This site on fungal uridylate kinase poses a problem of mixed chemistry. A binder has to cover scattered nonpolar patches while accommodating acidic side chains, exposed backbone and a cleft rich in arginine and lysine.

Target sequence: MTAATKTTPAFSPDQVSVVFVLGGPGAGKGTQCEKLVNDYSFVHLAAGDLLRAEQNREGSEFGELIKNYIKEGLIVPQEITLALLRNAISENVKNNRHKFLIDGFPRKMDQAISFERDIVESKFILFFDCPEDVMLQRLLERGKTSGRSDDNIESIKKRFKTFKDTSMPVIEYFETKSNVVRIRCDKPVDDVYKDVQAAIRDRL

Starting 80-residue minibinder: HLSKAEKEAQLEAVGERFQALRHEFLYNTRTNPNFTREEKERKIQEAKDIGLEIHRQQEDIYGGEYDLEQQEDFLNHPDD

Backbone model:
């Protein structure tokens, strides 16, 4: 009996193209995503943005729940995050937009497996592979202008460890599927973007 | 009934197995043109199983502390 396979993805990869954008803190993902949106009409879905927007949406069945989890210092259940991603994809498909950059997700194995099981198999992973010293320098420079306390050296090293421990297994899993486009990002933004453009041309 | 330190040692060992599997796969993909589809599929499934095991052990030891840190990070640093 195949009852264990009764869940099927909401979309096929032929209907919806999803690219997961991964990289450690300070790798420059946001800058590259912005360029891709502007030049290729990707829909950019950032998990944090979806959570923040849902908290403010009038009549949201999830909004108050999300507020309470965050207020209590608790993890928003991934079922909510998956639902927000699925709903955002559905709404864009209705408006004839079928290409997505998903940023800030997945960040651990169960998220990756659940998304591909329930929503759609990804087209590929765009991984910004950046040396830690470059990422550290970028985050420290940002901290000078932002004033955020979590942009100090000790906080930054903790974020690097968390990325290494939880997100690198995801990247490494996708590498065994030959689905990772690894982009070196220890060079000027425009040179990184040229490499990104070359990789997307071959995959789209 | 393992201690936290013993659980952390087990997690480290699983992580080392994962790295060994990944290095072997990438080596074979680059240097072995006859690496078969069946061998690739077996390695992919093994990687999935080990990756999920790493996640399960992390949850057992740390109770989602990494997830809380990552949640705070992307809520406060959306352009990272």
């Amino acid at each position: 009996m195949t009852a264990a396979t009764k869940t099927t993805p909401a979309f096929s990869p032929d209907q919806v193209s999803v690219v997961f954008v991964l990289g450690g803190p300070g790798a420059g993902k946001g800058t590259q995503c912005e360029k891709l949106v502007n030049d290729y009409s990707f829909v950019h879905l950032a998990a944090g943005d979806l959570l923040r927007a849902e908290q403010n949406r009038e009549g949201s069945e999830f909004g108050e729940l999300i507020k309470n989890y965050i207020k209590e210092g608790l993890i928003v259940p991934q079922e909510i995050t998956l639902a927000l991603l699925r709903n955002a994809i559905s709404e864009n498909v209705k408006n004839n937009r079928h290409k997505f950059l998903i940023d800030g997700f997945p960040r651990k194995m169960d998220q990756a497996i659940s998304f591909e099981r329930d929503i759609v198999e990804s087209k590929f992973i765009l991984f910004f592979d950046c040396p830690e010293d470059v990422m550290l320098q970028r985050l420290l420079e940002r901290g000078k202008t932002s004033g955020r306390s979590d942009d100090n050296i000790e906080s930054i090293k903790k974020r690097f460890k968390t990325f290494k421990d939880t997100s690198m297994p995801v990247i490494e899993y996708f590498e065994t599927k030959s689905n990772v486009v690894r982009i070196r990002c220890d060079k000027p933004v425009d040179d990184v973007y040229k490499d990104v453009q070359a990789a997307i041309r071959d995959r789209l | 009934h393992l201690s936290k330190a013993e659980k952390e040692a087990q997690l480290e060992a699983v992580g080392e197995r994962f790295q060994a599997l990944r290095h072997e796969f990438l080596y074979n993909t680059r240097t072995n043109p006859n690496f078969t589809r069946e061998e690739k599929e077996r390695k992919i499934q093994e990687a999935k199983d080990i990756g999920l095991e790493i996640h399960r052990q992390q949850e057992d030891i740390y109770g989602g502390e990494y997830d809380l840190e990552q949640q705070e990070d992307f809520l406060n640093h959306p352009d990272d």

The binder addressed the site with two helices and a C-terminal loop. Every structure here, and every gain, loss or lack of change, was computed rather than measured.

## Round 1: F74M

With F74M, in the binder's second helix, the modelled interface improved, and the substitution was kept. Phenylalanine had rested against target A47, G48, L51 and R107, and methionine retained all but R107. A flexible, slimmer side chain may have fitted this patch more easily than a rigid ring.

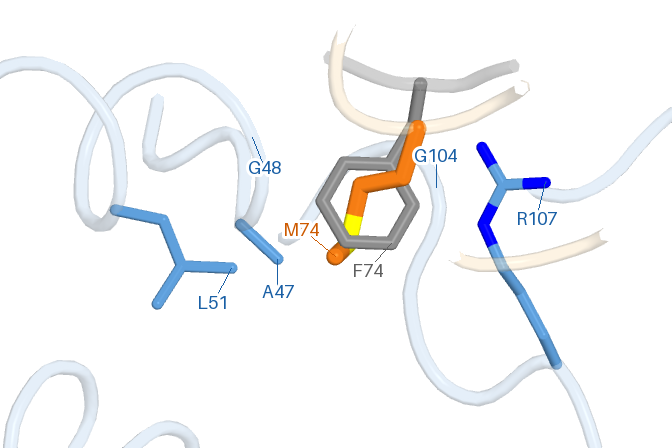
F74M, with the old side chain in gray, the new one in orange and target A47, G48, L51, G104 and R107 in blue. Only one of the repeated predictions is pictured each time, with dashes for its possible hydrogen bonds; the discussion ignores those that don't recur across predictions.

## Round 2: L75G

L75G was expected to hurt badly and was dropped. This second-helix leucine had covered target L51 and I70, its backbone hydrogen-bonded to R52. The glycine variant could not be placed reliably, perhaps because it both removed nonpolar surface and loosened the helix.

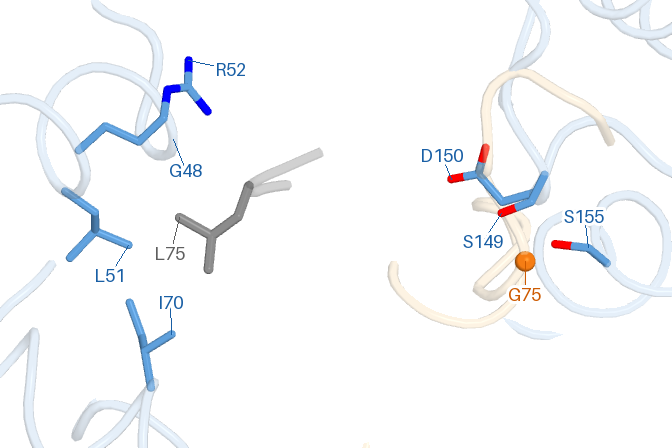
L75G, overlaid on the earlier pose, with target G48, L51, R52 and I70.

## Round 3: F25I

F25I, in the first helix, greatly improved the modelled interface and was carried forward. Both side chains lay against target T176, while nearby packing on that threonine shifted from binder A47 toward binder I44. The compact isoleucine may have let the helices settle better, though such modest changes hardly explain the size of the gain.

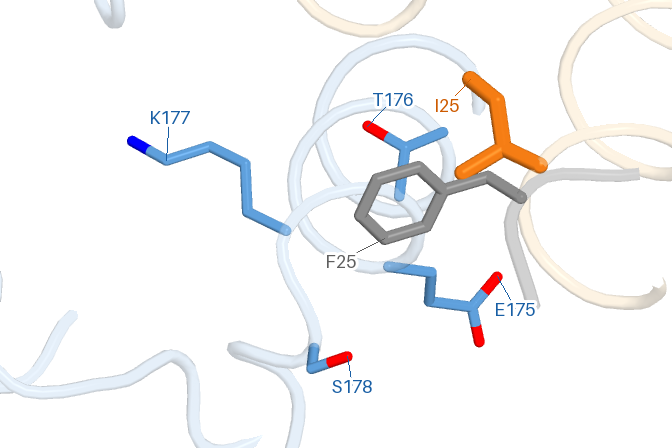
F25I beside target E175, T176, K177 and S178.

## Round 4: A47G

Binder substitution A47G was expected to give a much weaker binder, so alanine stayed. It had only grazed target Y173 and T176, and glycine still brushed Y173. With so little contact lost, destabilization of the second helix seemed the likelier cause.

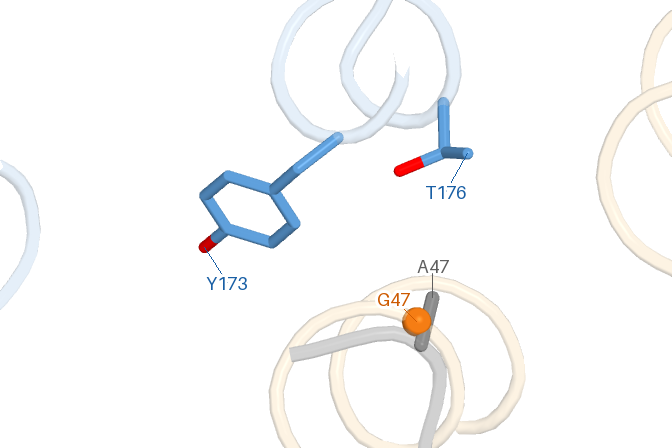
Binder A47G near target Y173 and T176.

## Round 5: Q71R

The modelled interface deteriorated sharply with Q71R, which was discarded. From the second helix, glutamine had hydrogen-bonded to the backbone of target L74 and V76. No dependable pose emerged for arginine, whose extra length and charge probably suited that backbone less well than an amide.

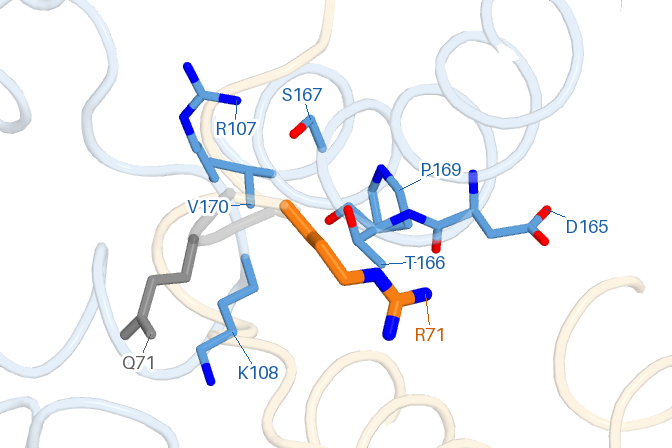
Q71R, superimposed on the earlier pose, with target R107, K108, D165 and T166.

## Round 6: P78Y

P78Y, in the binder's terminal loop, was expected to hurt severely and was not kept. Proline had made no persistent target contact, yet the tyrosine variant had no reliable placement. Contacts did not explain this, although proline may have restrained the loop in a useful shape.

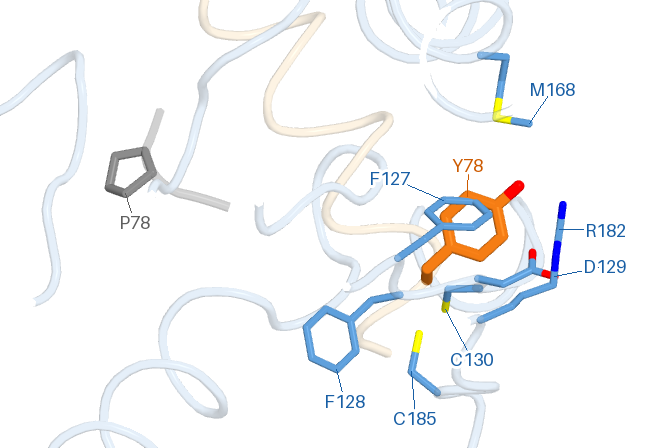
P78Y, laid onto the earlier pose, with target F127, F128, D129 and R182.

## Round 7: Q70W

Q70W made the modelled interface deteriorate greatly, and glutamine was retained in the second helix. Tryptophan preserved the packing on target R107 and the hydrogen bond to T166, but lost the bond to the R107 backbone and the contact with T162. The bulky indole apparently could not bridge these partners as the amide had.

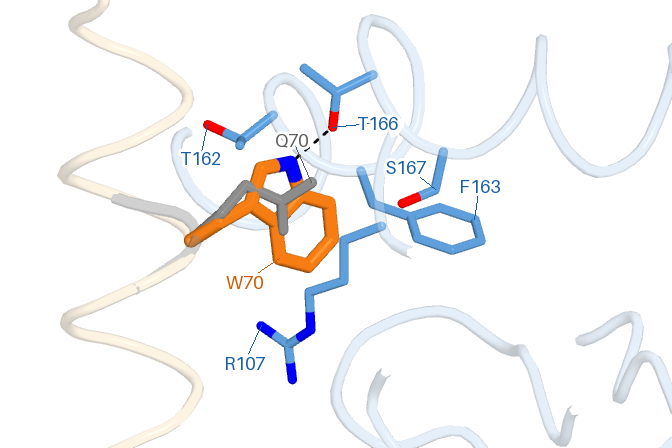
Q70W among target R107, T162, F163 and T166.

## Round 8: E38A+D67N

The E38A+D67N variant was expected to be a stronger binder and became the best design so far. Both positions lay in the second helix, but 38 had no lasting target contact before or after. At 67, asparagine stayed against target I75 and exchanged the salt bridge and packing with K108 for a hydrogen bond. Neither substitution was tested alone, so the credit could not be assigned.

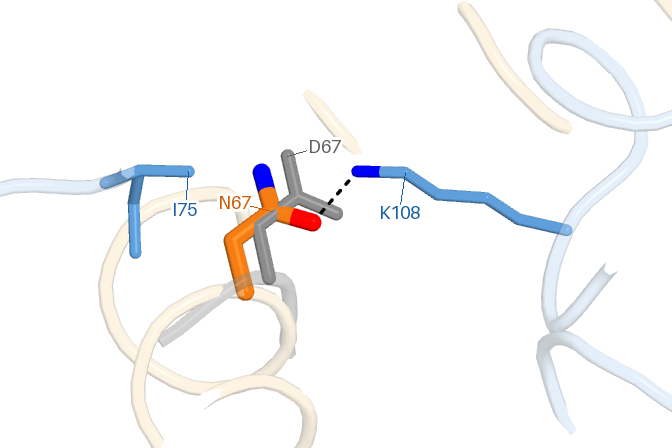
D67N with target I75 and K108.

## Round 9: N67S+H77Q

With N67S+H77Q the modelled interface deteriorated steeply, and both were rejected. Serine still touched target I75 but lost the hydrogen bond to K108. In the loop, histidine had bonded to target R148 and D150 and leaned on R159, whereas glutamine merely skimmed target A46 through D49 and D103. Binder Q70 and M74 also lost some packing, suggesting a wider disturbance that either substitution could have caused.

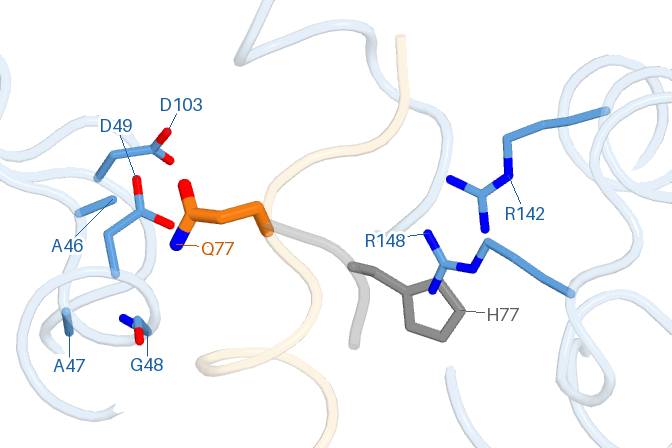
H77Q with target A46 through D49, D103, R142 and R148.

## Round 10: H55V

H55V, in the second helix, was expected to hurt and was set aside. Histidine had lain against target K108 and D110, while valine met M109 instead, and binder N67 lost its bond to K108. New contacts elsewhere, including a salt bridge from binder E69 to target K158, did not compensate. A polar ring plausibly suited this charged patch better.

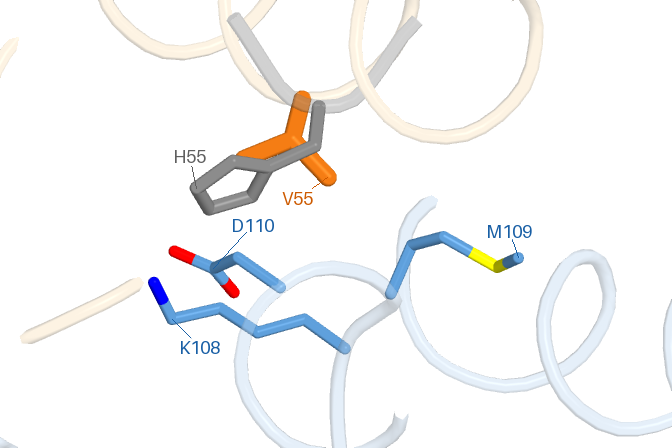
H55V beside target K108, M109 and D110.

## Round 11: N67E+H77D

N67E+H77D left the modelled interface about as good as before and was not adopted. Glutamate formed a salt bridge with target K108, and aspartate traded histidine's bonds to target R148 and D150 for salt bridges with R142 and R159. The cost of desolvating these charges may have offset their attraction, or the substitutions may have cancelled each other.

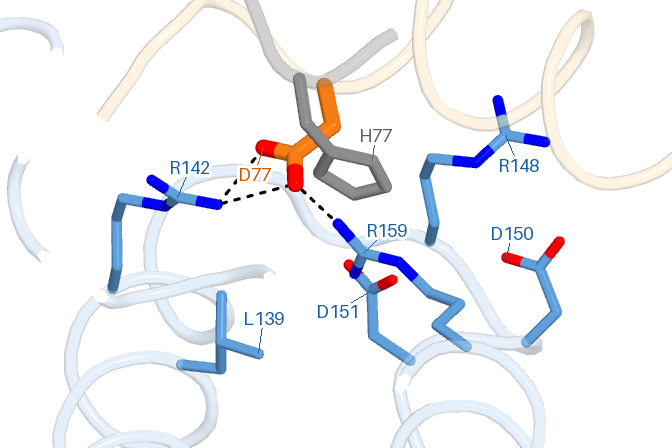
H77D among target R142, R148, D150 and R159.

## Round 12: E69I

E69I was expected to help and joined the best design so far. This second-helix glutamate had contacted target K158 and T162. Isoleucine sat against T162 and R159, and binder D73 gained packing on that arginine too. A nonpolar side chain probably made better use of the threonine methyl and the arginine's aliphatic stem.

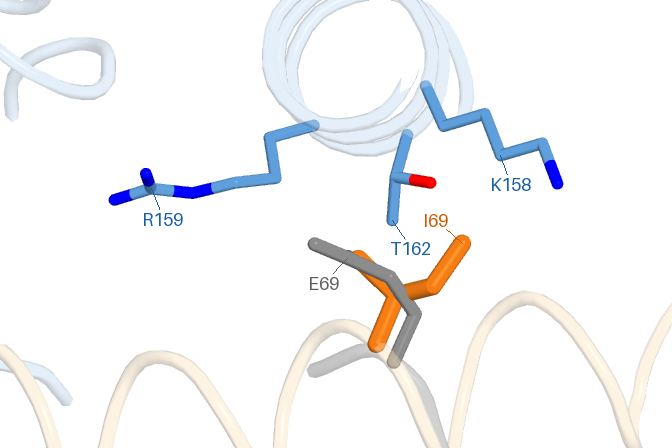
E69I with target K158, R159 and T162.

## Round 13: D80P

D80P, at the binder's C terminus, was expected to make little difference, and aspartate remained. Proline kept a backbone hydrogen bond to target G28 but gave up contacts with P25 and K29 and salt bridges with R142 and R159. Binder D73 and H77 also lost packing on R159. A new bond from binder D79 to the target G26 backbone may have partly compensated.

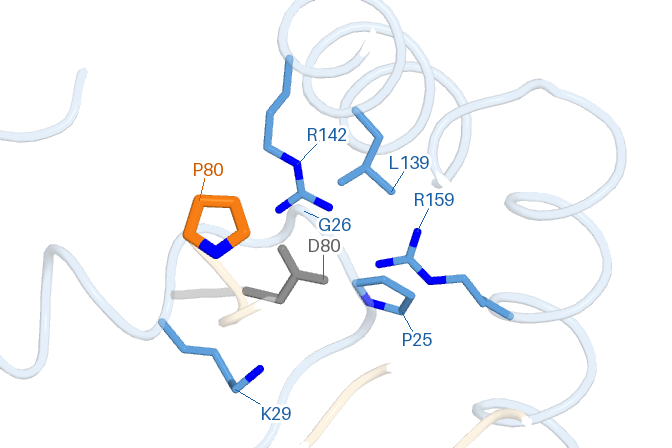
D80P with target P25, G26, K29, R142 and R159.

## Round 14: Q19M+L68P

Q19M+L68P was expected to yield a far weaker binder and went no further. Q19, in the first helix, had hydrogen-bonded to target E172, and L68, in the second, had touched target I75. The variant's placement was too uncertain to interpret. Proline disrupting the helix was a plausible cause, but the loss of the Q19 amide could also have mattered.

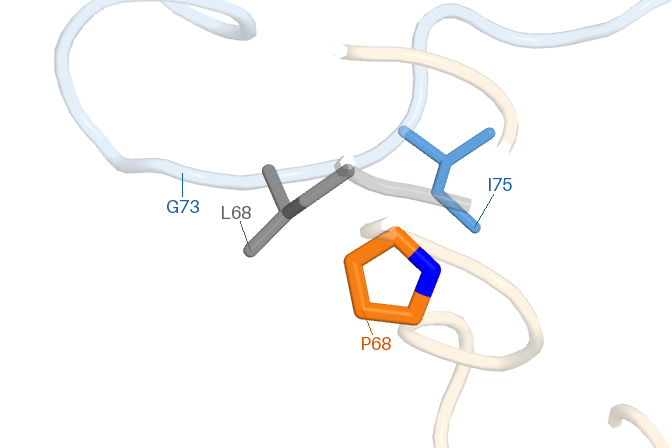
L68P near target G73 and I75.

## Round 15: H77N

H77N was expected neither to help nor to hurt, and histidine stayed. Its hydrogen bonds to target R142, R148 and D150 disappeared, leaving asparagine in only glancing contact with R159. That network therefore seemed dispensable, and its loss alone was unlikely to explain round 9.

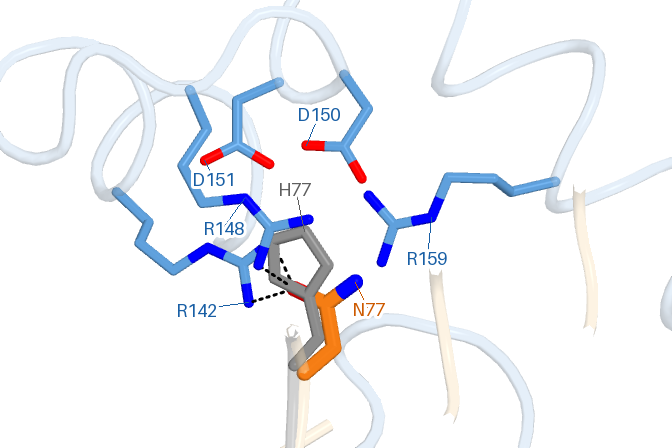
H77N with target R142, R148, D150 and R159.

## What the predictions favored

The best design overall carried F25I+E38A+D67N+E69I+F74M. Its interface was modelled with confidence, and it was expected to be a much stronger binder than the start.

Final sequence: HLSKAEKEAQLEAVGERFQALRHEILYNTRTNPNFTRAEKERKIQEAKDIGLEIHRQQEDIYGGEYNLIQQEDMLNHPDD

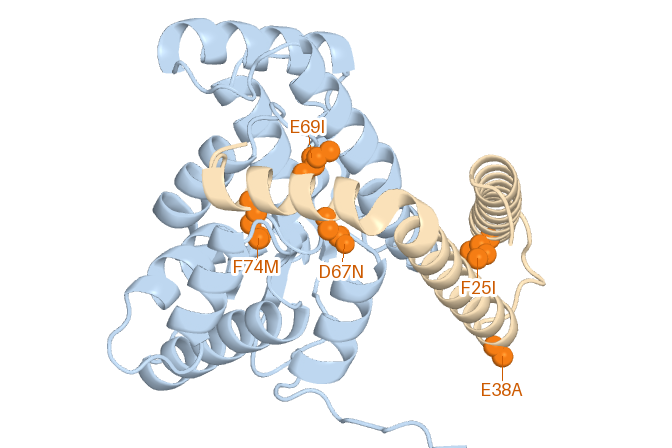
The final complex, with the target in pale blue, the binder in pale orange and side chains that differ from the start as orange spheres.

The predictions favored a binder whose second helix carried most of the interface, with aliphatic side chains on the target's nonpolar surfaces. Binder M74 and L75 gathered around target L51, binder I69 lay against target R159 and T162, and I25 from the first helix met target T176.

Polar positions were best served by glutamines at binder 70 and 71, bonded to target backbone, and by histidine at 55 beside target K108 and D110. Asparagine at 67 was favored only as tested, together with alanine at 38. Loop positions 77 and 80 tolerated some replacements despite their polar contacts, and adding salt bridges brought no clear predicted gain.

The models argued against bulkier replacements for those glutamines, glycine and probably proline within the second helix, and tyrosine in place of binder P78. Binder A47 and P78 were worth preserving even though they made little or no contact with the target.